The target is the bacterial transcriptional regulator MraZ: MGKSGIYQHIEDNFMYRGCSKISIDSKGRLAVPSRYRALILEQAQNNLVITLNPLDRSLYLYPLPEWEIIEDKLAALSDFDKQSRRTKQMMRGYANDCQLDSQGRILIPKELRGHAELSRQAIILGQGNKFEIWNEKTWEKQRDDWLESVGDESTSSSSDSLRSLSL

The starting design is a 70-residue minibinder: PPASLSRPSRQMRRNRREFREAYRLVRRLRASGSFEGMTEEEALALLQRELNVPPSNKFMKYFFMRLIRQ

The site combines helices, strands and loops of MraZ. Its Phe14, Leu64, Pro65 and Ile69 offer nonpolar surface, bordered by the acidic Glu11, Glu42, Glu66, Glu68, Asp72 and Asp97 and by the amides of Gln45, Asn47 and Gln99. The binder meets this surface mainly with its first and third helices. Every structure and binding effect described here comes from computation, and none has been measured in a laboratory.

Each round tests one mutation against the baseline, the best design so far.

Round 1 begins in a binder loop, where Ser9 has no steady contact with the target. What does S9T, which adds a methyl group, do?

Prediction: Binding is expected to stay about the same. Thr9 only grazes the target's Gln99, probably too lightly to matter, and serine stays.

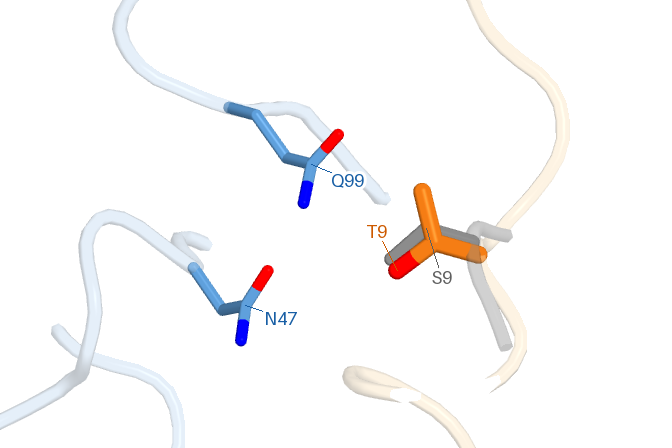
S9T near the target's Asn47 and Gln99, with the old side chain gray, the new one orange and target residues blue. Throughout, dashed lines are the polar contacts of just the one model drawn; the discussion ignores those that don't recur across predictions.

In round 2, Glu41 in the binder's second helix has a hydrogen bond to the target's Ser4. What if E41R reverses its charge?

Prediction: The mutation is computed to be neutral and is set aside. Arg41 finds no lasting partner on the target, which suggests that the hydrogen bond contributes little.

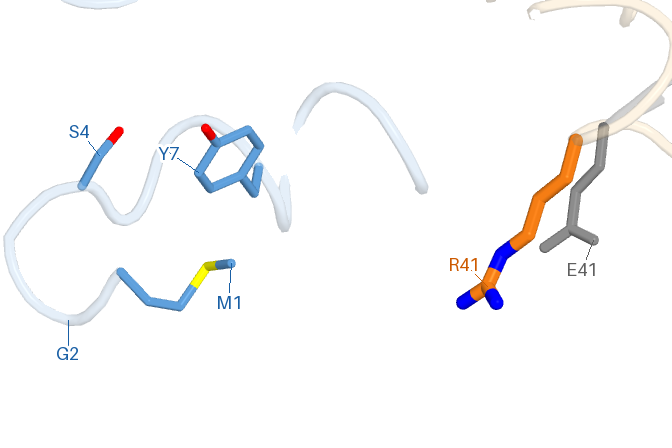
E41R with the target's Met1, Gly2, Ser4 and Tyr7.

The binder's terminal Gln70 brushes the target's Ile69 and Lys73. How does an acid fare there in round 3, with Q70D?

Prediction: Expected affinity hardly moves, so the baseline stands. Asp70 makes no steady target contact, and a new hydrogen bond from binder Gln11 to target Gln99 brings no evident gain.

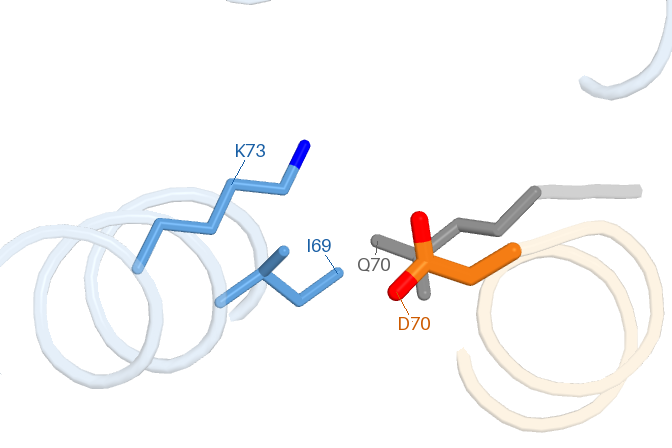
Q70D beside the target's Ile69 and Lys73.

Round 4 moves to the binder's third helix, where Tyr62 rests against the target's Phe14 and Glu42 and hydrogen-bonds to the latter. What follows from Y62E?

Prediction: This variant is expected to be a weaker binder and is dropped. It cannot be placed reliably on the target, so its contacts are unknown. Plausibly, it suffers from losing aromatic packing and bringing a negative charge near Glu42.

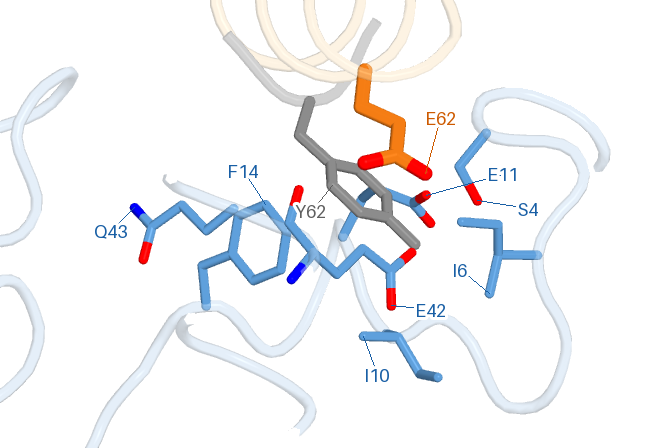
Y62E among target residues including Ile10, Glu11, Phe14 and Glu42.

Met12, in the binder's first helix, lies against the target's Asn47, Leu64 and Asp97. How does this patch receive M12E in round 5?

Prediction: The mutation is predicted to impair binding severely, and methionine stays. No dependable bound arrangement emerges. A carboxylate here would likely be repelled by Asp97 and be costly to strip of water beside Leu64.

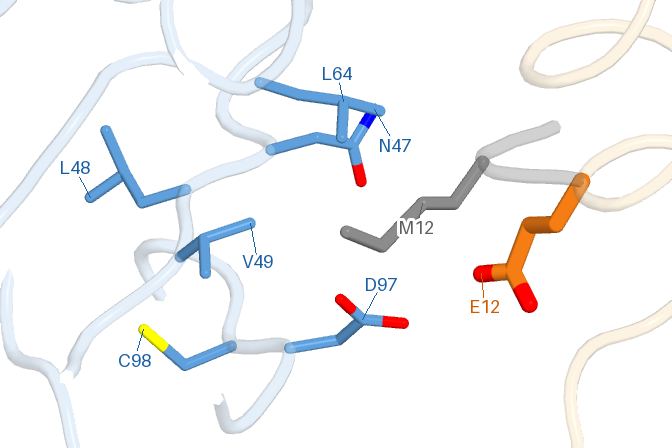
M12E with target residues including Asn47, Leu64 and Asp97.

Farther along that helix, Arg27 forms a salt bridge with the target's Asp72. Does swapping one positive side chain for another, R27K, matter in round 6?

Prediction: R27K is expected to enhance affinity, and it enters the baseline. Lys27 keeps the salt bridge, while binder Arg66 loses its packing against target Phe14. These contacts do not explain the gain.

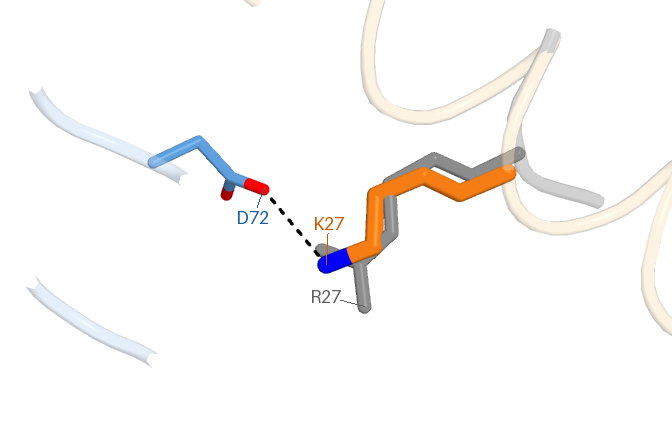
R27K beside the target's Asp72.

Round 7 concerns the binder's Leu5, a loop residue that leans on the target's Leu107. What happens when L5H makes it more polar?

Prediction: Computed binding is essentially unchanged, and leucine is retained. His5 has no steady hold on the target, so this nonpolar contact appears dispensable.

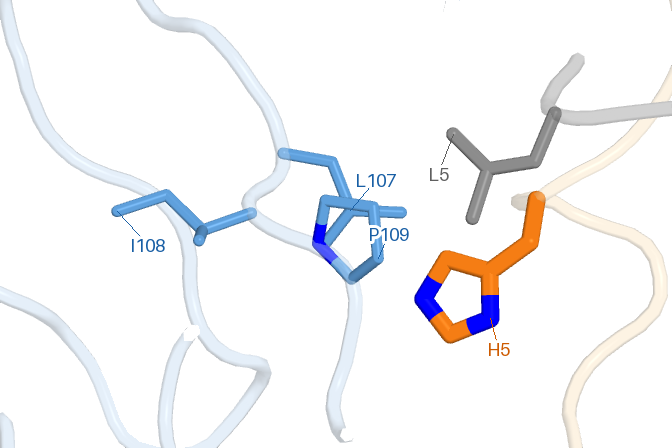
L5H near the target's Leu107, Ile108 and Pro109.

Next door, the binder's own Ser4 makes no lasting target contact. What comes of removing its side chain with S4G in round 8?

Prediction: The variant is expected to bind about as well as the baseline and is not adopted. Gly4 skims target Leu107 while binder Leu5 loses its packing there, again suggesting that this end of the loop matters little.

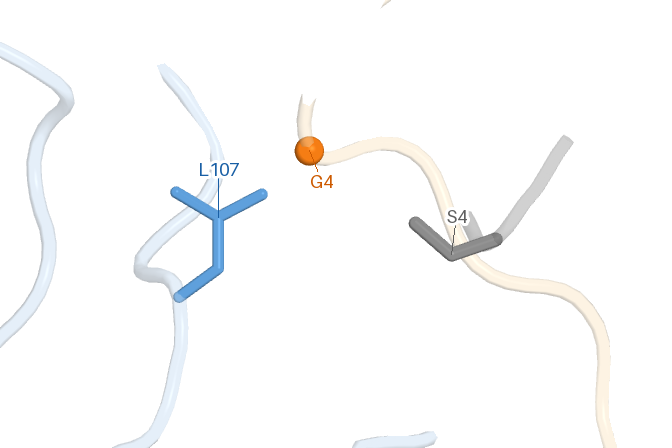
S4G near the target's Leu107, with the old binder laid onto the new pose.

In round 9, Tyr23 of the binder's first helix sits against the target's Ile69 and Asp72. How does a positive charge, through Y23R, suit this acidic neighborhood?

Prediction: Y23R is expected to reduce affinity, so tyrosine remains. Arg23 forms a salt bridge with target Glu68 and touches Asp72. Binder Lys58 gains a bridge to target Glu42, and binder Tyr62 meets target Pro65. However, the bridge from binder Lys27 to Asp72 disappears, and Ile69 loses contact with both position 23 and binder Leu67. The new charge pairs apparently do not repay what is disturbed.

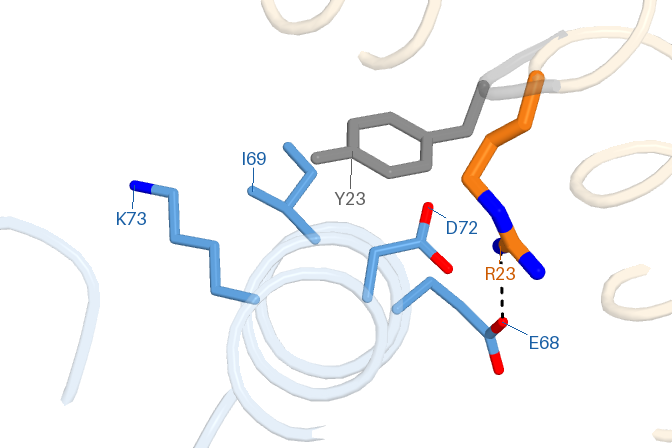
Y23R with the target's Glu68, Ile69, Asp72 and Lys73.

One helical turn earlier, the binder's Arg20 lies along the target's Glu68 and forms a salt bridge with it. What does round 10 yield with the short, neutral side chain of R20T?

Prediction: The mutation is computed to be strongly unfavorable and is discarded. Thr20 scarcely reaches Glu68. Binder Leu5, Pro8 and Arg16 lose packing against target Leu107, Asp97 and Glu68, respectively, although binder Lys58 picks up target Glu42. The missing salt bridge is the likeliest cause.

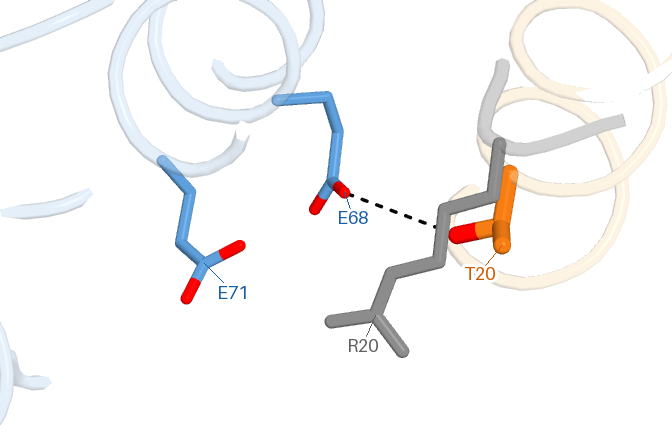
R20T near the target's Glu68 and Glu71.

Phe59, in the binder's third helix, covers the target's Gln43, Ala44 and Gln45. What happens in round 11 when F59A cuts it back to a methyl group?

Prediction: F59A is predicted to improve binding greatly, and it joins R27K in the baseline. Ala59 makes only glancing contact with target Glu42, Gln43 and Gln45. Binder Gln11 gains a hydrogen bond to target Gln99, while binder Leu5 leaves target Leu107. Perhaps the bulky ring fits this largely polar stretch poorly, and removing it lets the binder settle better.

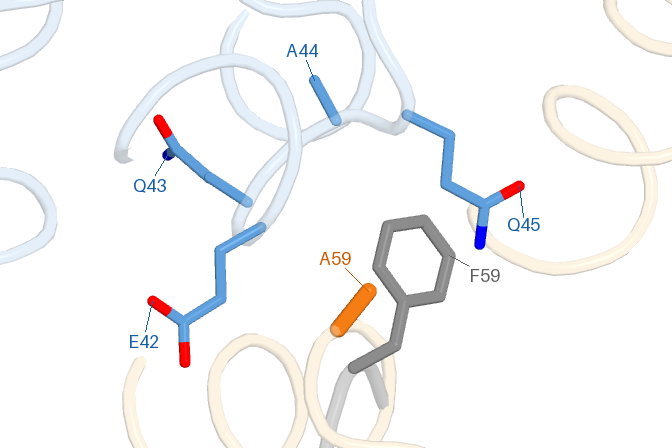
F59A with the target's Glu42, Gln43, Ala44 and Gln45.

Round 12 returns to the binder's Tyr23, which in this baseline contacts target Ile69 and Asp72 and hydrogen-bonds to Asp72. How does the flexible, uncharged side chain of Y23M compare?

Prediction: The result is expected to be a stronger binder and becomes the baseline. Met23 lies against target Glu68 and Asp72 without that hydrogen bond. Binder Gln11 and Asn15 both gain hydrogen bonds to target Asn47, with Asn15 giving up its bond to target Gln45 and settling against target Leu64. Methionine may let the helix seat better without rearranging the charge pairs as arginine does.

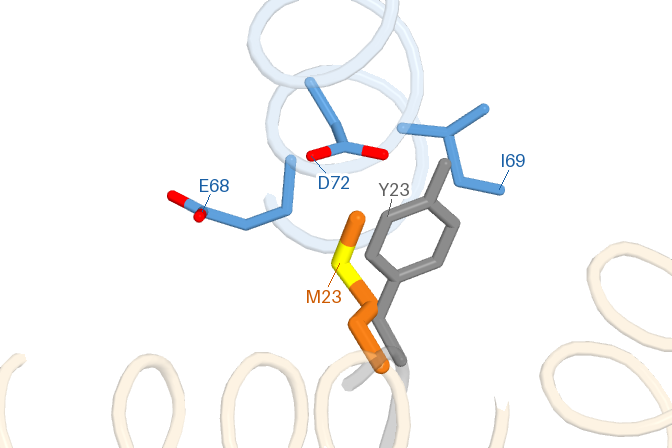
Y23M beside the target's Glu68, Ile69 and Asp72.

The binder's Met12 still contacts target Asn47, Leu64 and Asp97. What does a positive charge do there in round 13, with M12R?

Prediction: No clear change in affinity is expected, and Met12 is kept. Arg12 touches Asn47 and forms a salt bridge with Asp97 but no longer rests on Leu64. Binder Asn15 loses Asn47 and Leu64, while binder Phe19 gains target Glu68. These changes seem to cancel, and the contrast with glutamate fits the idea that Asp97 disfavors a negative neighbor.

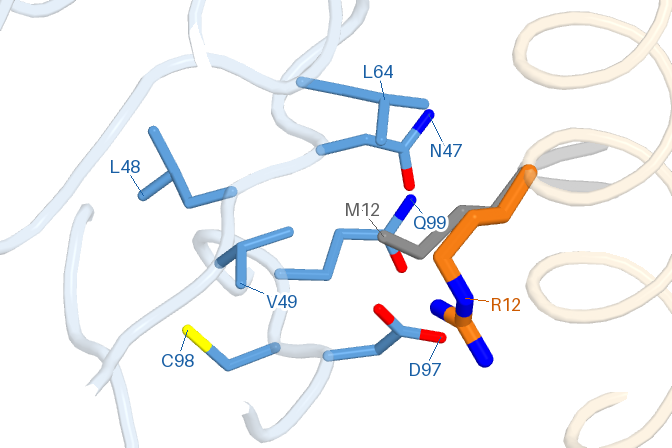
M12R among target residues including Asn47, Leu64 and Asp97.

In round 14, Met65 of the binder's third helix touches the target's Ile10. What is the effect of a large aromatic ring, M65W?

Prediction: The mutation is computed to make little difference and is not carried forward. Trp65 spans target Ile10 and Glu11, and binder Lys58 and Tyr62 gain contact with target Phe14 and Asn13, respectively. Additional contacts need not add predicted affinity.

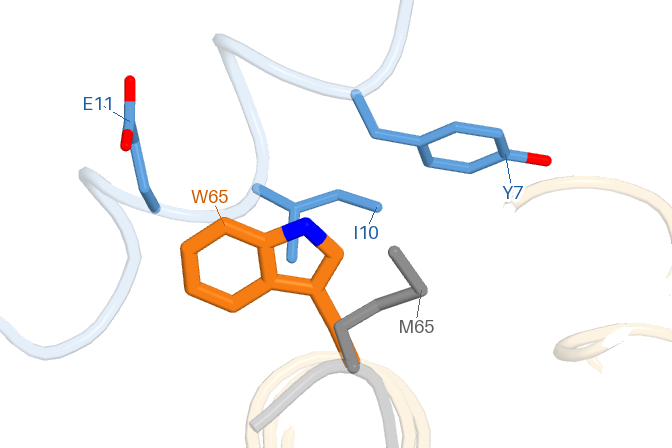
M65W with the target's Tyr7, Ile10 and Glu11.

Phe19, in the binder's first helix, rests on the target's Leu64 and Pro65. What if round 15 trades its ring for a flexible chain through F19M?

Prediction: Modelled binding holds roughly level, leaving the baseline as it is. Met19 keeps both contacts and adds target Glu68. Binder Lys58 and the backbone of Ala59 engage target Glu42, but binder Asn15 and Arg16 come off Leu64, and Asn15 shifts its hydrogen bond from target Asn47 to Gln45. Either nonpolar side chain seems adequate here.

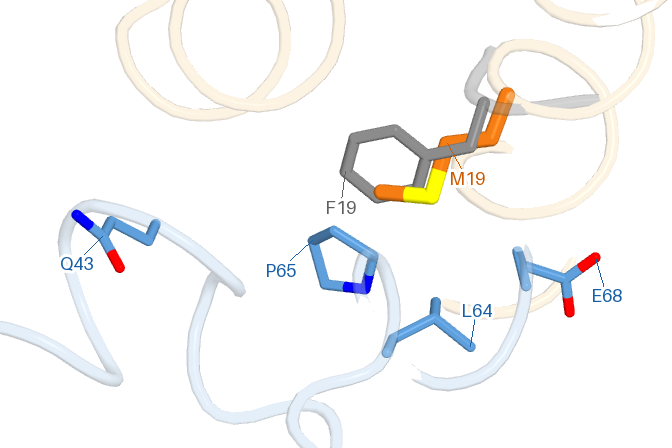
F19M near the target's Gln43, Leu64, Pro65 and Glu68.

Round 16 revisits the binder's Arg20, still packed against target Glu68 and paired with its charge. How does R20Y, which offers bulk and a hydroxyl group, fare?

Prediction: This variant is expected to be a much weaker binder, so arginine stays. Tyr20 has no steady target contact. Among other shifts, binder Asn15 exchanges target Asn47 and Leu64 for Gln45, and binder Ala59 loses a contact with target Phe14. With both a small and a large neutral replacement faring poorly, arginine's charge and reach probably matter more than size alone.

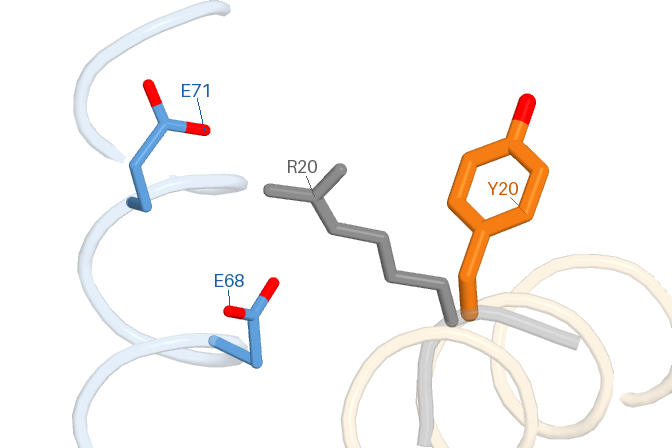
R20Y near the target's Glu68 and Glu71.

The binder's Asn15, in the first helix, hydrogen-bonds to target Asn47 and touches Leu64. What does the longer, charged side chain of N15R bring in round 17?

Prediction: Affinity is expected to remain similar, and the mutation is left out. Arg15 lies against target Gln45 instead, and binder Ala59 loses contact with target Phe14. This position appears to accept different polar arrangements.

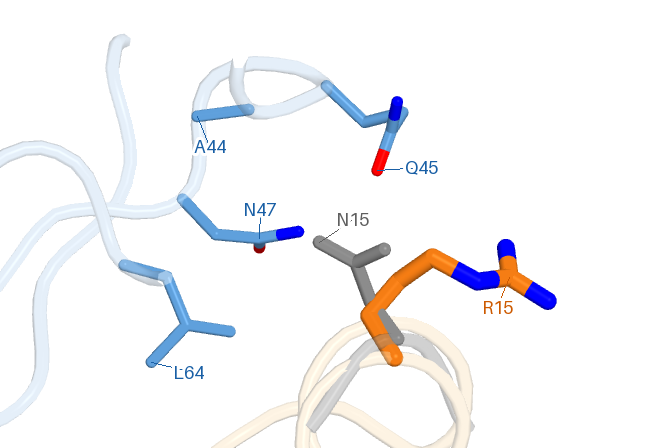
N15R with the target's Ala44, Gln45, Asn47 and Leu64.

The best design overall carries Y23M, R27K and F59A. It is predicted to bind far better than the starting design, through a confidently modelled interface.

Its sequence is: PPASLSRPSRQMRRNRREFREAMRLVKRLRASGSFEGMTEEEALALLQRELNVPPSNKAMKYFFMRLIRQ

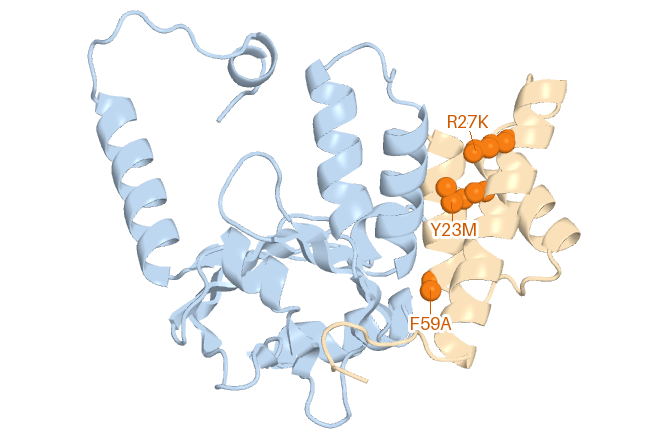
The whole final complex, with the target pale blue, the binder pale orange and the side chains that differ from the start as orange spheres.

What, then, does MraZ want from a binder? The predictions favor a first helix that answers the target's acids with positive charges. The clearest case is binder Arg20 opposite target Glu68, where both neutral replacements are very costly. Binder Arg16 bridges target Glu68 and Asp97, and at position 27 lysine is preferred over arginine opposite target Asp72.

Between those charges, the predictions favor uncharged packing. Methionine outperforms tyrosine at binder position 23, where arginine is unfavorable. Phenylalanine or methionine serves at 19, over target Leu64 and Pro65, and position 12 takes methionine, or arginine about equally well. Binder Gln11 and Asn15 supply hydrogen bonds to the target's nearby amides, though position 15 also tolerates arginine.

On the third helix, the predictions favor a small alanine at 59 and keeping Tyr62 against target Phe14. Binder Phe63 and Leu67 cover target Ile69, and binder Arg66 and Arg69 pair with target Glu66 and Glu11, although no round tests those four positions. The mutations tried near the chain ends and at 41 and 65 make little predicted difference. The computed results argue against glutamate at 12 or 62, a bulky ring at 59, an extra positive charge at 23, and giving up the salt bridge at 20.